# Mutating a minibinder against a transposase IS200-like domain-containing protein

The target is a transposase IS200-like domain-containing protein.

Target sequence: MARYRKESHTVSDIKYHFVWITKYRYEVLKGSVAFRLRELLRQGCEANGIEILKGGIQKDHVHMLLSCPTNIAPSEIMQRLKGRTSKLLQEEFPELRKKYWGQHIWGRGYFCGTVGEVDQKMIEEYIANQGKEEGNDNFKIGEE

Starting binder sequence: QNTEKQLEKIALRLKANPDLFKVFLEEFAKMLAKVDPEAAETIEKILKAVKDNPNLTVEQYVEGLKTVIEIGKKHGMNQNFKFDDDDDDQ

All structures and changes in binding described here are computed predictions, not experimental observations.

## Lys30Trp/Gln79Phe/Asn80Leu

Is Lys30Trp/Gln79Phe/Asn80Leu likely to strengthen, weaken or preserve the starting design's binding? Weaken it, by this estimate, so the starting design stays.

Binder Trp30 keeps the lysine's packing against target Tyr126 and adds Glu125 and Asn129, while binder Leu80 adds packing on target Cys112. However, binder Phe79 loses the glutamine's contact with target Phe111, and binder Glu26 loses its salt bridge to target Arg25. These losses may outweigh the new packing, though no single mutation can be blamed.

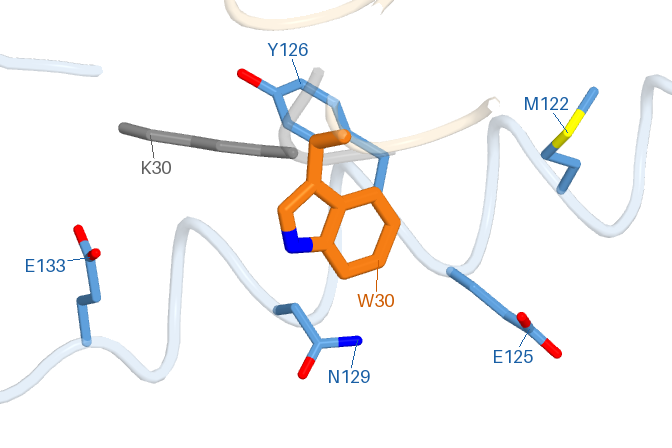
Lys30Trp, with the old side chain in gray, the new one in orange, and target residues including Glu125, Tyr126 and Asn129 in blue. Here and below, any dashes link polar atoms that lie close in one sampled model; only those that persist from model to model count as bonds in the text.

## Gln90Arg

Would Gln90Arg help or hurt the interaction with the target? Neither, really, in the prediction, and the mutation is not kept.

The binder's last residue only grazes target His104 as a glutamine and finds no lasting partner as an arginine. The tip of this tail seems to contribute little either way.

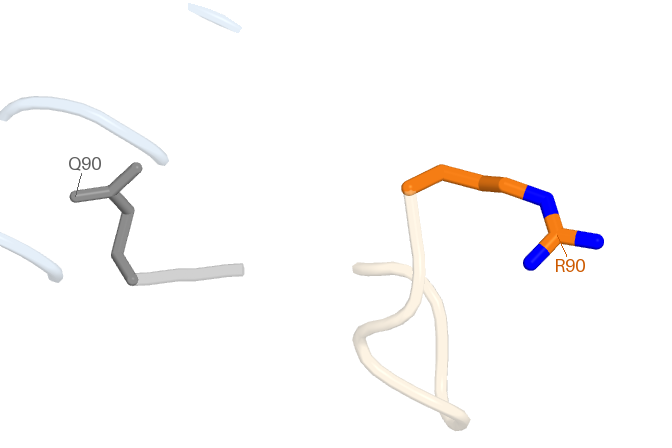
Gln90Arg, with the old binder laid onto the new pose and no target residue near enough to draw.

## Leu20Phe/Glu27Arg/Lys82Leu

Is the binder worse after Leu20Phe/Glu27Arg/Lys82Leu than the best design so far? Yes, it is predicted to bind far worse.

In the binder's second helix, Glu27 hydrogen-bonds to target His61, His63 and Tyr126. Arginine, longer and opposite in charge, trades those bonds for one to target Gln130, a plausible source of the damage. Binder Phe20 keeps the leucine's contacts and also reaches target Phe111, and binder Leu82 holds target Tyr110 as the lysine does.

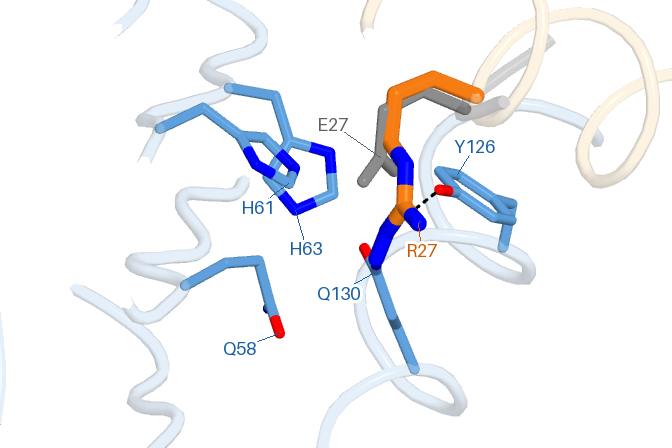
Glu27Arg beside target His61, His63, Tyr126 and Gln130.

## Phe28Tyr

What is your best estimate: does Phe28Tyr strengthen, weaken or preserve binding? It strengthens predicted binding, and this variant becomes the best design so far.

Neither ring at this position in the second helix touches the target steadily, so direct contacts do not explain the gain. Elsewhere, binder Met31 now meets target His17 and binder Met77 meets target Gly113, suggesting that the added hydroxyl subtly changes how the binder sits.

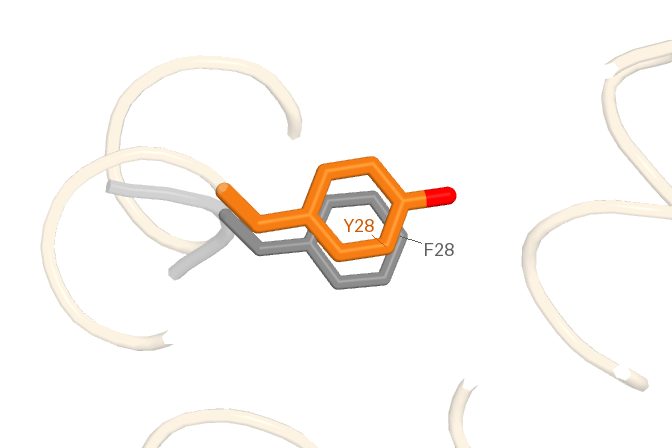
Phe28Tyr, with no target residue close enough to be shown.

## Glu8Arg/Asn78Lys/Lys82Gly

Would Glu8Arg/Asn78Lys/Lys82Gly help or hurt? Neither: modelled binding is about the same, so only Phe28Tyr goes forward.

Position 8, in the binder's first helix, has no stable target contact before or after. Binder strand positions 78 and 82 pair with target Thr114 and Tyr110 through backbone hydrogen bonds, which survive both substitutions. That may explain the tolerance, even though glycine gives up the lysine's packing on Tyr110.

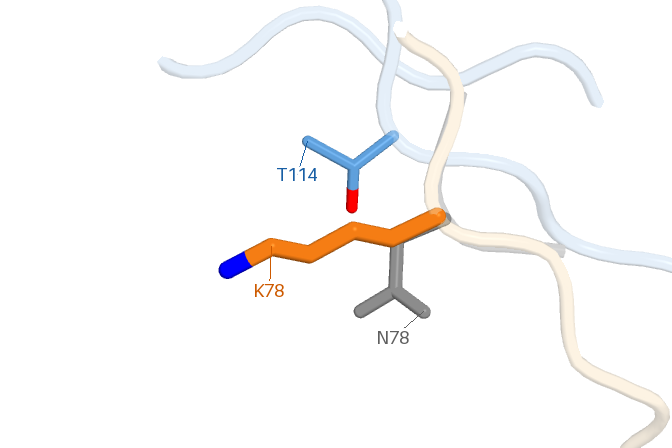
Asn78Lys next to target Thr114.

## Phe24Trp/Met77Trp/Phe81Trp

Does Phe24Trp/Met77Trp/Phe81Trp make a worse binder than the best design so far? Yes, it is expected to bind worse.

Binder positions 24 and 81 still lie against target Phe111, and Trp24 also reaches target His17 and Val19. In the binder's loop, Trp77 leaves target Gly113 for Asp119 and Met122, hydrogen-bonding to the aspartate. The added contacts do not account for the decline, but so much extra bulk may be hard to accommodate.

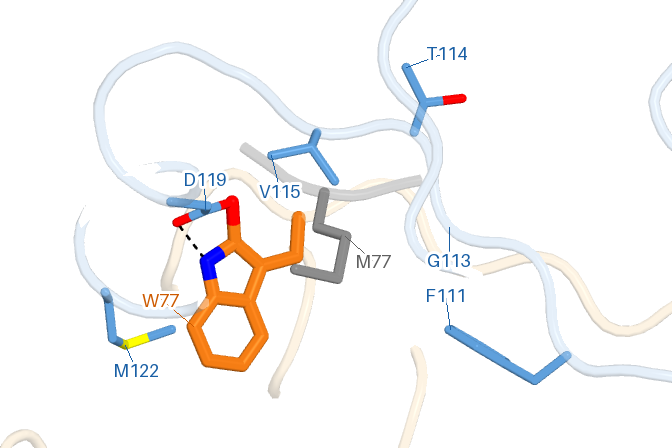
Met77Trp among target Phe111, Gly113, Asp119 and Met122.

## Phe24Val/Gln79Leu/Lys82Gly

Would you expect Phe24Val/Gln79Leu/Lys82Gly to strengthen, weaken or preserve binding? Strengthen it, by this estimate, and all three mutations join Phe28Tyr in the best design so far.

Binder Val24 keeps contact with target Phe111 and adds Val19. Binder Tyr28 now packs against target His17 and Phe111 and hydrogen-bonds to the histidine, perhaps because the smaller residue one helical turn away leaves it room. On the binder's strand, Leu79 offers target Phe111 a more hydrophobic partner than glutamine, and Gly82 retains the backbone bond to target Tyr110. The credit belongs to the combination.

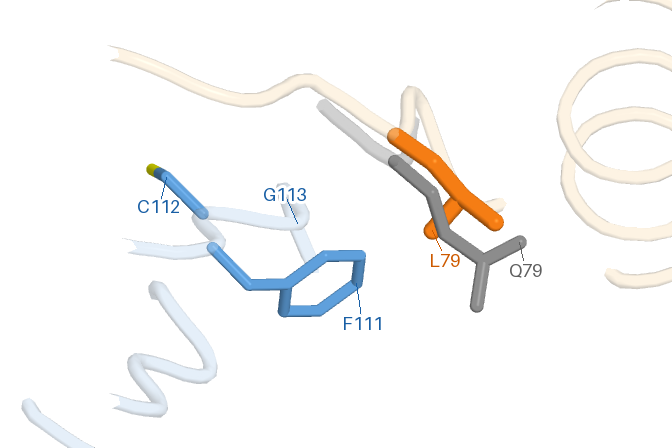
Gln79Leu alongside target Phe111, Cys112 and Gly113.

## Met31Gln/Asp84Tyr/Asp85His

Would Met31Gln/Asp84Tyr/Asp85His help or hurt the interaction? Hurt, according to the prediction, so it is set aside.

Binder Met31 rests on Met122, Ile123 and Tyr126 of a target helix, a hydrophobic patch that the polar glutamine fails to hold. In the binder's tail, Asp84 and Asp85 form salt bridges with target Lys82 and Arg108, respectively. Both bridges disappear, as does the bond from binder Tyr28 to target His17. New packing by Tyr84 on target Met78, Gln79 and Tyr110 apparently cannot compensate.

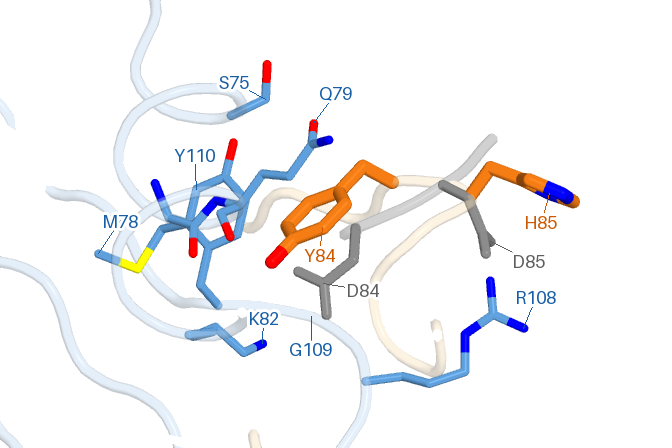
Asp84Tyr and Asp85His near target Met78, Gln79, Lys82, Arg108 and Tyr110.

## Val23Tyr/Val24Met/Phe81Trp

Is the binder worse after Val23Tyr/Val24Met/Phe81Trp than the best design so far? Yes, its computed binding is far worse.

Binder Val23 touches target Ile21, Arg25 and His61, whereas tyrosine keeps only His61, adding a hydrogen bond to it. Binder Met24 and Trp81 retain their predecessors' partners, but binder Tyr28 loses its hold on target His17. All three side chains grow, so crowding is a reasonable inference.

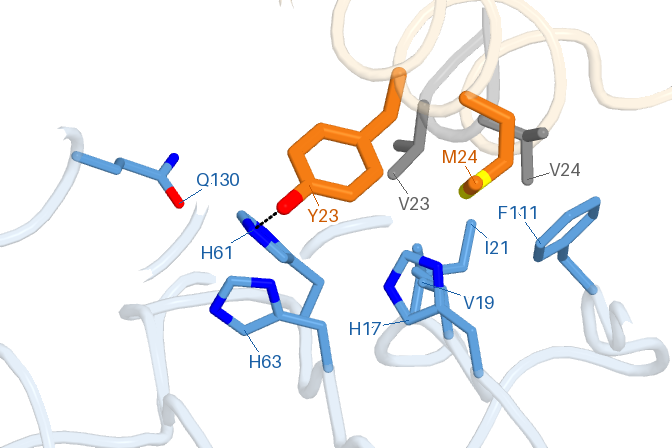
Val23Tyr and Val24Met with target His17, Val19, Ile21, His61 and Phe111.

## Val24Gly/Glu27Met/Leu79Val

By your estimate, does Val24Gly/Glu27Met/Leu79Val strengthen, weaken or preserve binding? It greatly weakens predicted binding.

Glycine at binder position 24 loses the packing on target Val19 and Phe111 and may also destabilize the helix. Binder Met27 spreads over target His17, Val19, His63, Phe111 and Tyr126, but lacks the glutamate's hydrogen bonds to His61, Tyr126 and Gln130. Binder Val79 still meets target Phe111, while binder Tyr28 parts from target His17. Broader packing seems a poor exchange for these specific interactions.

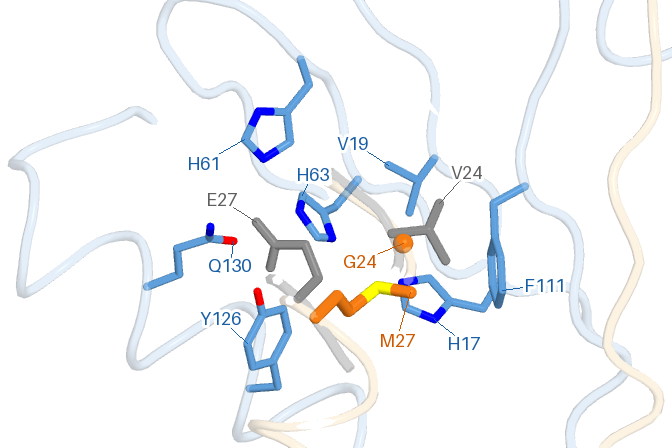
Glu27Met and Val24Gly facing target His17, Val19, His61, His63, Phe111 and Tyr126.

## Phe81Val

Would Phe81Val help or hurt? It hurts the modelled interaction, so the phenylalanine stays.

Either side chain on the binder's strand touches target Phe111, but valine presumably covers less of that ring than an aromatic partner does. Binder Asn78 also loses a hydrogen bond to target Thr114, hinting that the effect travels along the strand.

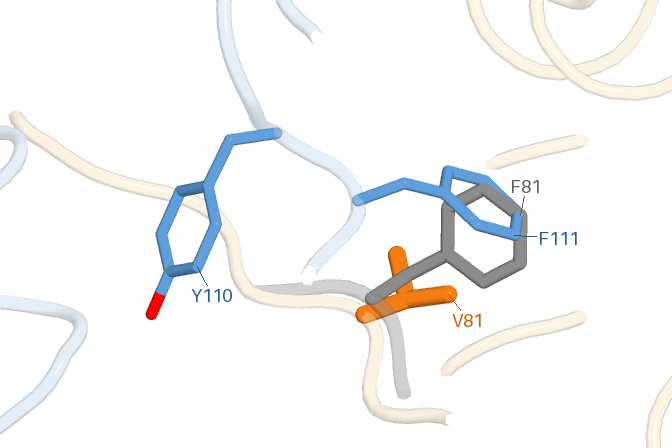
Phe81Val beside target Tyr110 and Phe111.

## Val23Asp/Tyr28His/Val35Ala

Does Val23Asp/Tyr28His/Val35Ala leave the binder worse than the best design so far? Yes, much worse, by this prediction.

Binder Asp23 gains a salt bridge to target Arg25 but gives up the valine's packing on Ile21, Arg25 and His61. Binder His28 keeps target Phe111 and loses His17, while binder position 35 only brushes target Met122 in either form. Binder Glu27 also trades its bonds to target His61 and Tyr126 for one to His17. A new charge pair does not appear to repay this much disruption.

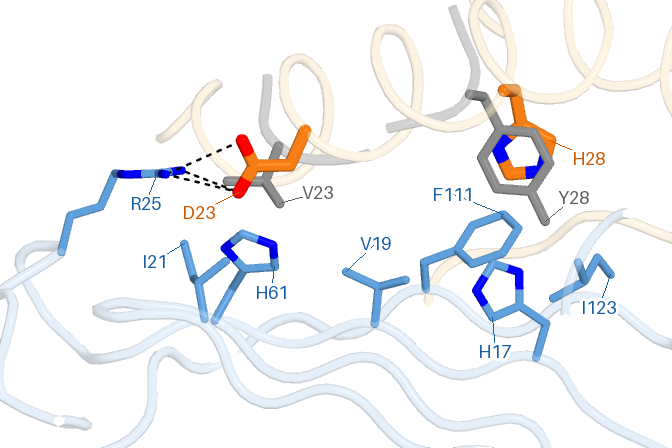
Val23Asp and Tyr28His with target His17, Ile21, Arg25, His61 and Phe111.

## Glu27Lys/Phe81Glu/Phe83Gln

Is Glu27Lys/Phe81Glu/Phe83Gln likely to strengthen, weaken or preserve binding? Weaken it severely, by this estimate.

Binder Lys27 still hydrogen-bonds to target His61, Tyr126 and Gln130, although with the opposite charge. Binder Glu81 puts a carboxylate in place of an aromatic ring against target Phe111, which is probably costly. Binder Gln83 only skims the surface around target Gly109, where the phenylalanine packs, and binder Tyr28 slips off target Phe111. The separate costs cannot be untangled.

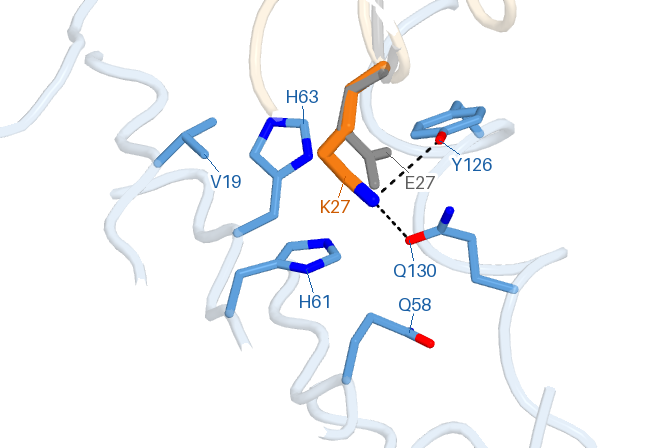
Glu27Lys near target His61, His63, Tyr126 and Gln130.

## Met77Tyr

Would Met77Tyr help or hurt the interaction with the target? Hurt, in the prediction, and the methionine is retained.

Binder Met77 lies against target Asp119. Tyrosine instead hydrogen-bonds to target His17 and packs widely, including on Phe111, Val115 and Ile123. Meanwhile, binder Tyr28 loses its contacts with both His17 and Phe111. The two tyrosines seem to compete for one site, so the new contacts come at the expense of existing ones.

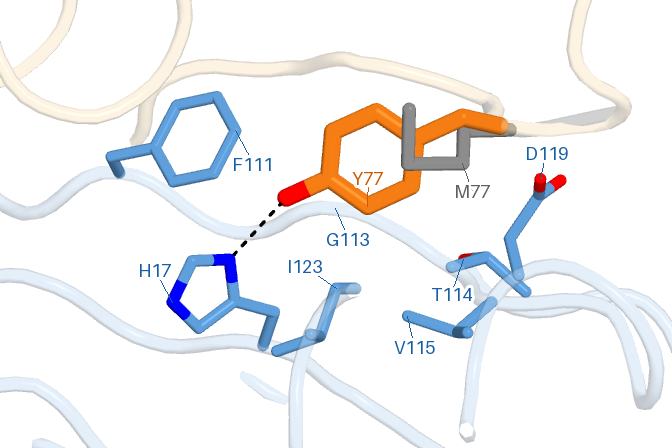
Met77Tyr among target His17, Phe111, Val115, Asp119 and Ile123.

## Asp19Val/Leu20Trp/Asp88Gln

Is the binder worse after Asp19Val/Leu20Trp/Asp88Gln than the best design so far? Yes, it is expected to bind far worse.

The contacts do not show why. Binder position 19 still touches target Arg25, binder position 20 still meets target Ile21, Gly109 and Tyr110, and binder Gln88 even gains a hydrogen bond to target Arg108. Tryptophan may be too large for the leucine's site, and removing negative charges near these arginines may reduce electrostatic attraction.

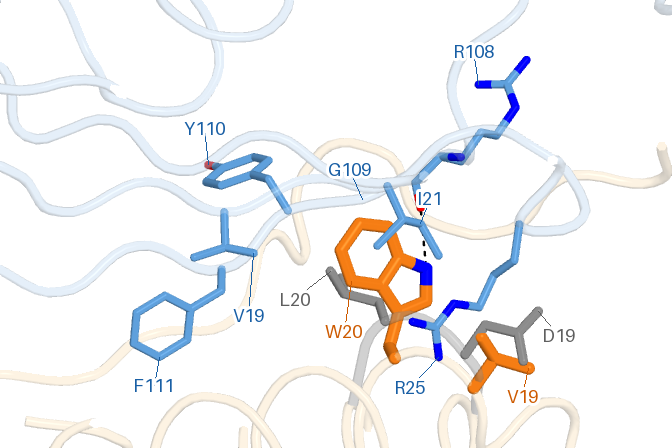
Leu20Trp and Asp19Val beside target Ile21, Arg25, Gly109 and Tyr110.

## Leu20Val

What would you estimate for Leu20Val: stronger, weaker or unchanged binding? Weaker, as computed, so the leucine stays.

From the binder's second helix, Leu20 spans target Ile21, Gly109 and Tyr110. Valine reaches only Tyr110, suggesting that this site needs length as well as hydrophobicity.

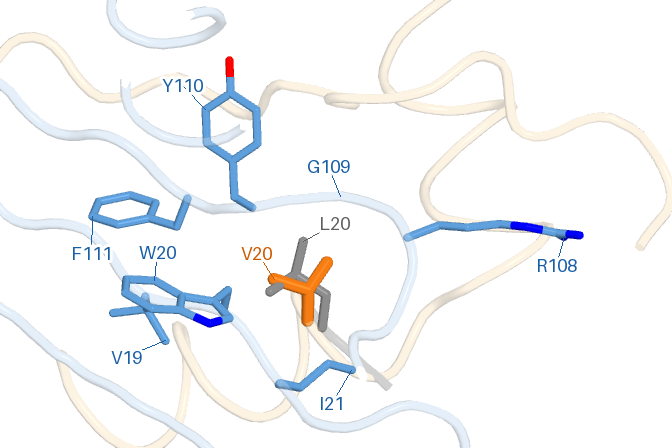
Leu20Val with target Ile21, Gly109 and Tyr110.

## Leu79Lys

Would Leu79Lys help or hurt? It is predicted to hurt, and it is not carried forward.

Both residues at this binder strand position contact target Phe111, so the difference probably lies in their chemistry. Lysine can lay its carbon chain against the ring, but it is more flexible and brings a charge to a hydrophobic patch.

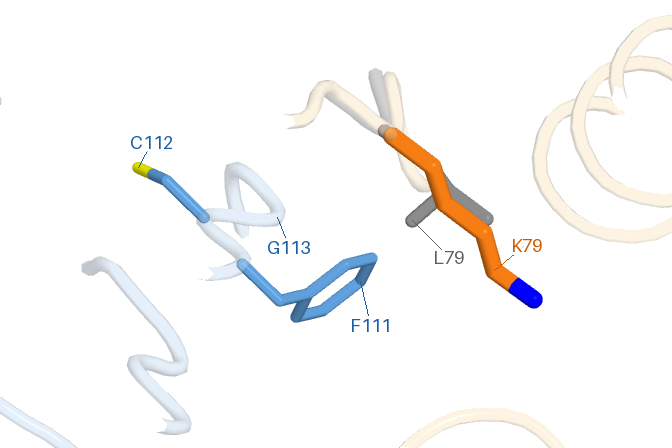
Leu79Lys next to target Phe111, Cys112 and Gly113.

## Val24Leu

Does Val24Leu make a worse binder than the best design so far? Yes, modelled binding is far worse.

Binder Leu24 keeps target Phe111 but loses Val19. Farther away, binder Met77 leaves target Asp119, and binder Asn78 loses a hydrogen bond to target Thr114. One extra carbon and different branching appear enough to disturb a snug fit.

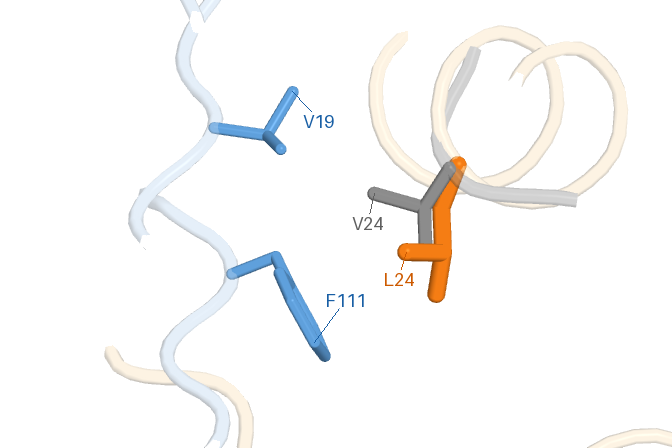
Val24Leu facing target Val19 and Phe111.

## The final design

The best design overall carries Phe24Val/Phe28Tyr/Gln79Leu/Lys82Gly. It is predicted to bind far better than the starting design, and its interface is modelled with confidence.

Final binder sequence: QNTEKQLEKIALRLKANPDLFKVVLEEYAKMLAKVDPEAAETIEKILKAVKDNPNLTVEQYVEGLKTVIEIGKKHGMNLNFGFDDDDDDQ

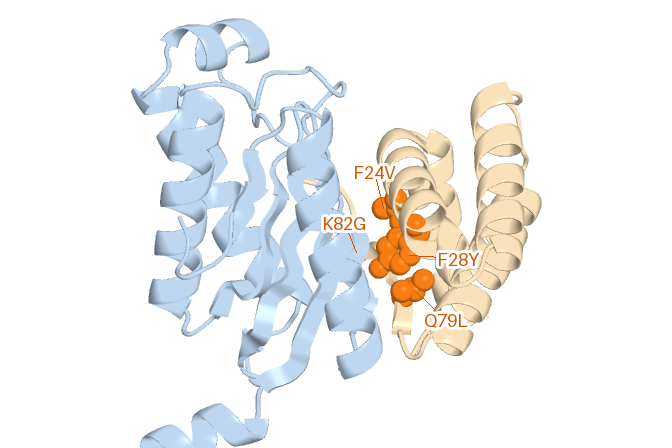
The final complex, with the target in pale blue, the binder in pale orange and the side chains that differ from the start as orange spheres.

## What this target wants from a binder

The predictions favor a helix and a strand that together cover target Val19, Ile21 and Phe111 with well-fitted hydrophobic side chains. On the binder's helix, that means leucine's reach at position 20 and compact valines at 23 and 24. On its strand, it means leucine at 79 and phenylalanine at 81. Binder Met31 extends the hydrophobic surface to target Met122, Ile123 and Tyr126.

The favored polar contacts are binder Tyr28 with target His17, binder Glu27 with target His61, Tyr126 and Gln130, and binder Asp84 and Asp85 with target Lys82 and Arg108. Binder positions 78, 80 and 82 pair with the target's strand through their backbones, and 78 and 82 appear tolerant of different side chains. The evidence for positions 23, 27, 31, 84 and 85 comes only from combined mutations and is less certain.

The predictions disfavor charges against target Phe111, shorter side chains at binder positions 20 and 81, extra bulk at 24, and a tyrosine at 77 that competes with Tyr28. Throughout, they favor side chains that fit alongside their neighbors over those that simply touch more of the target.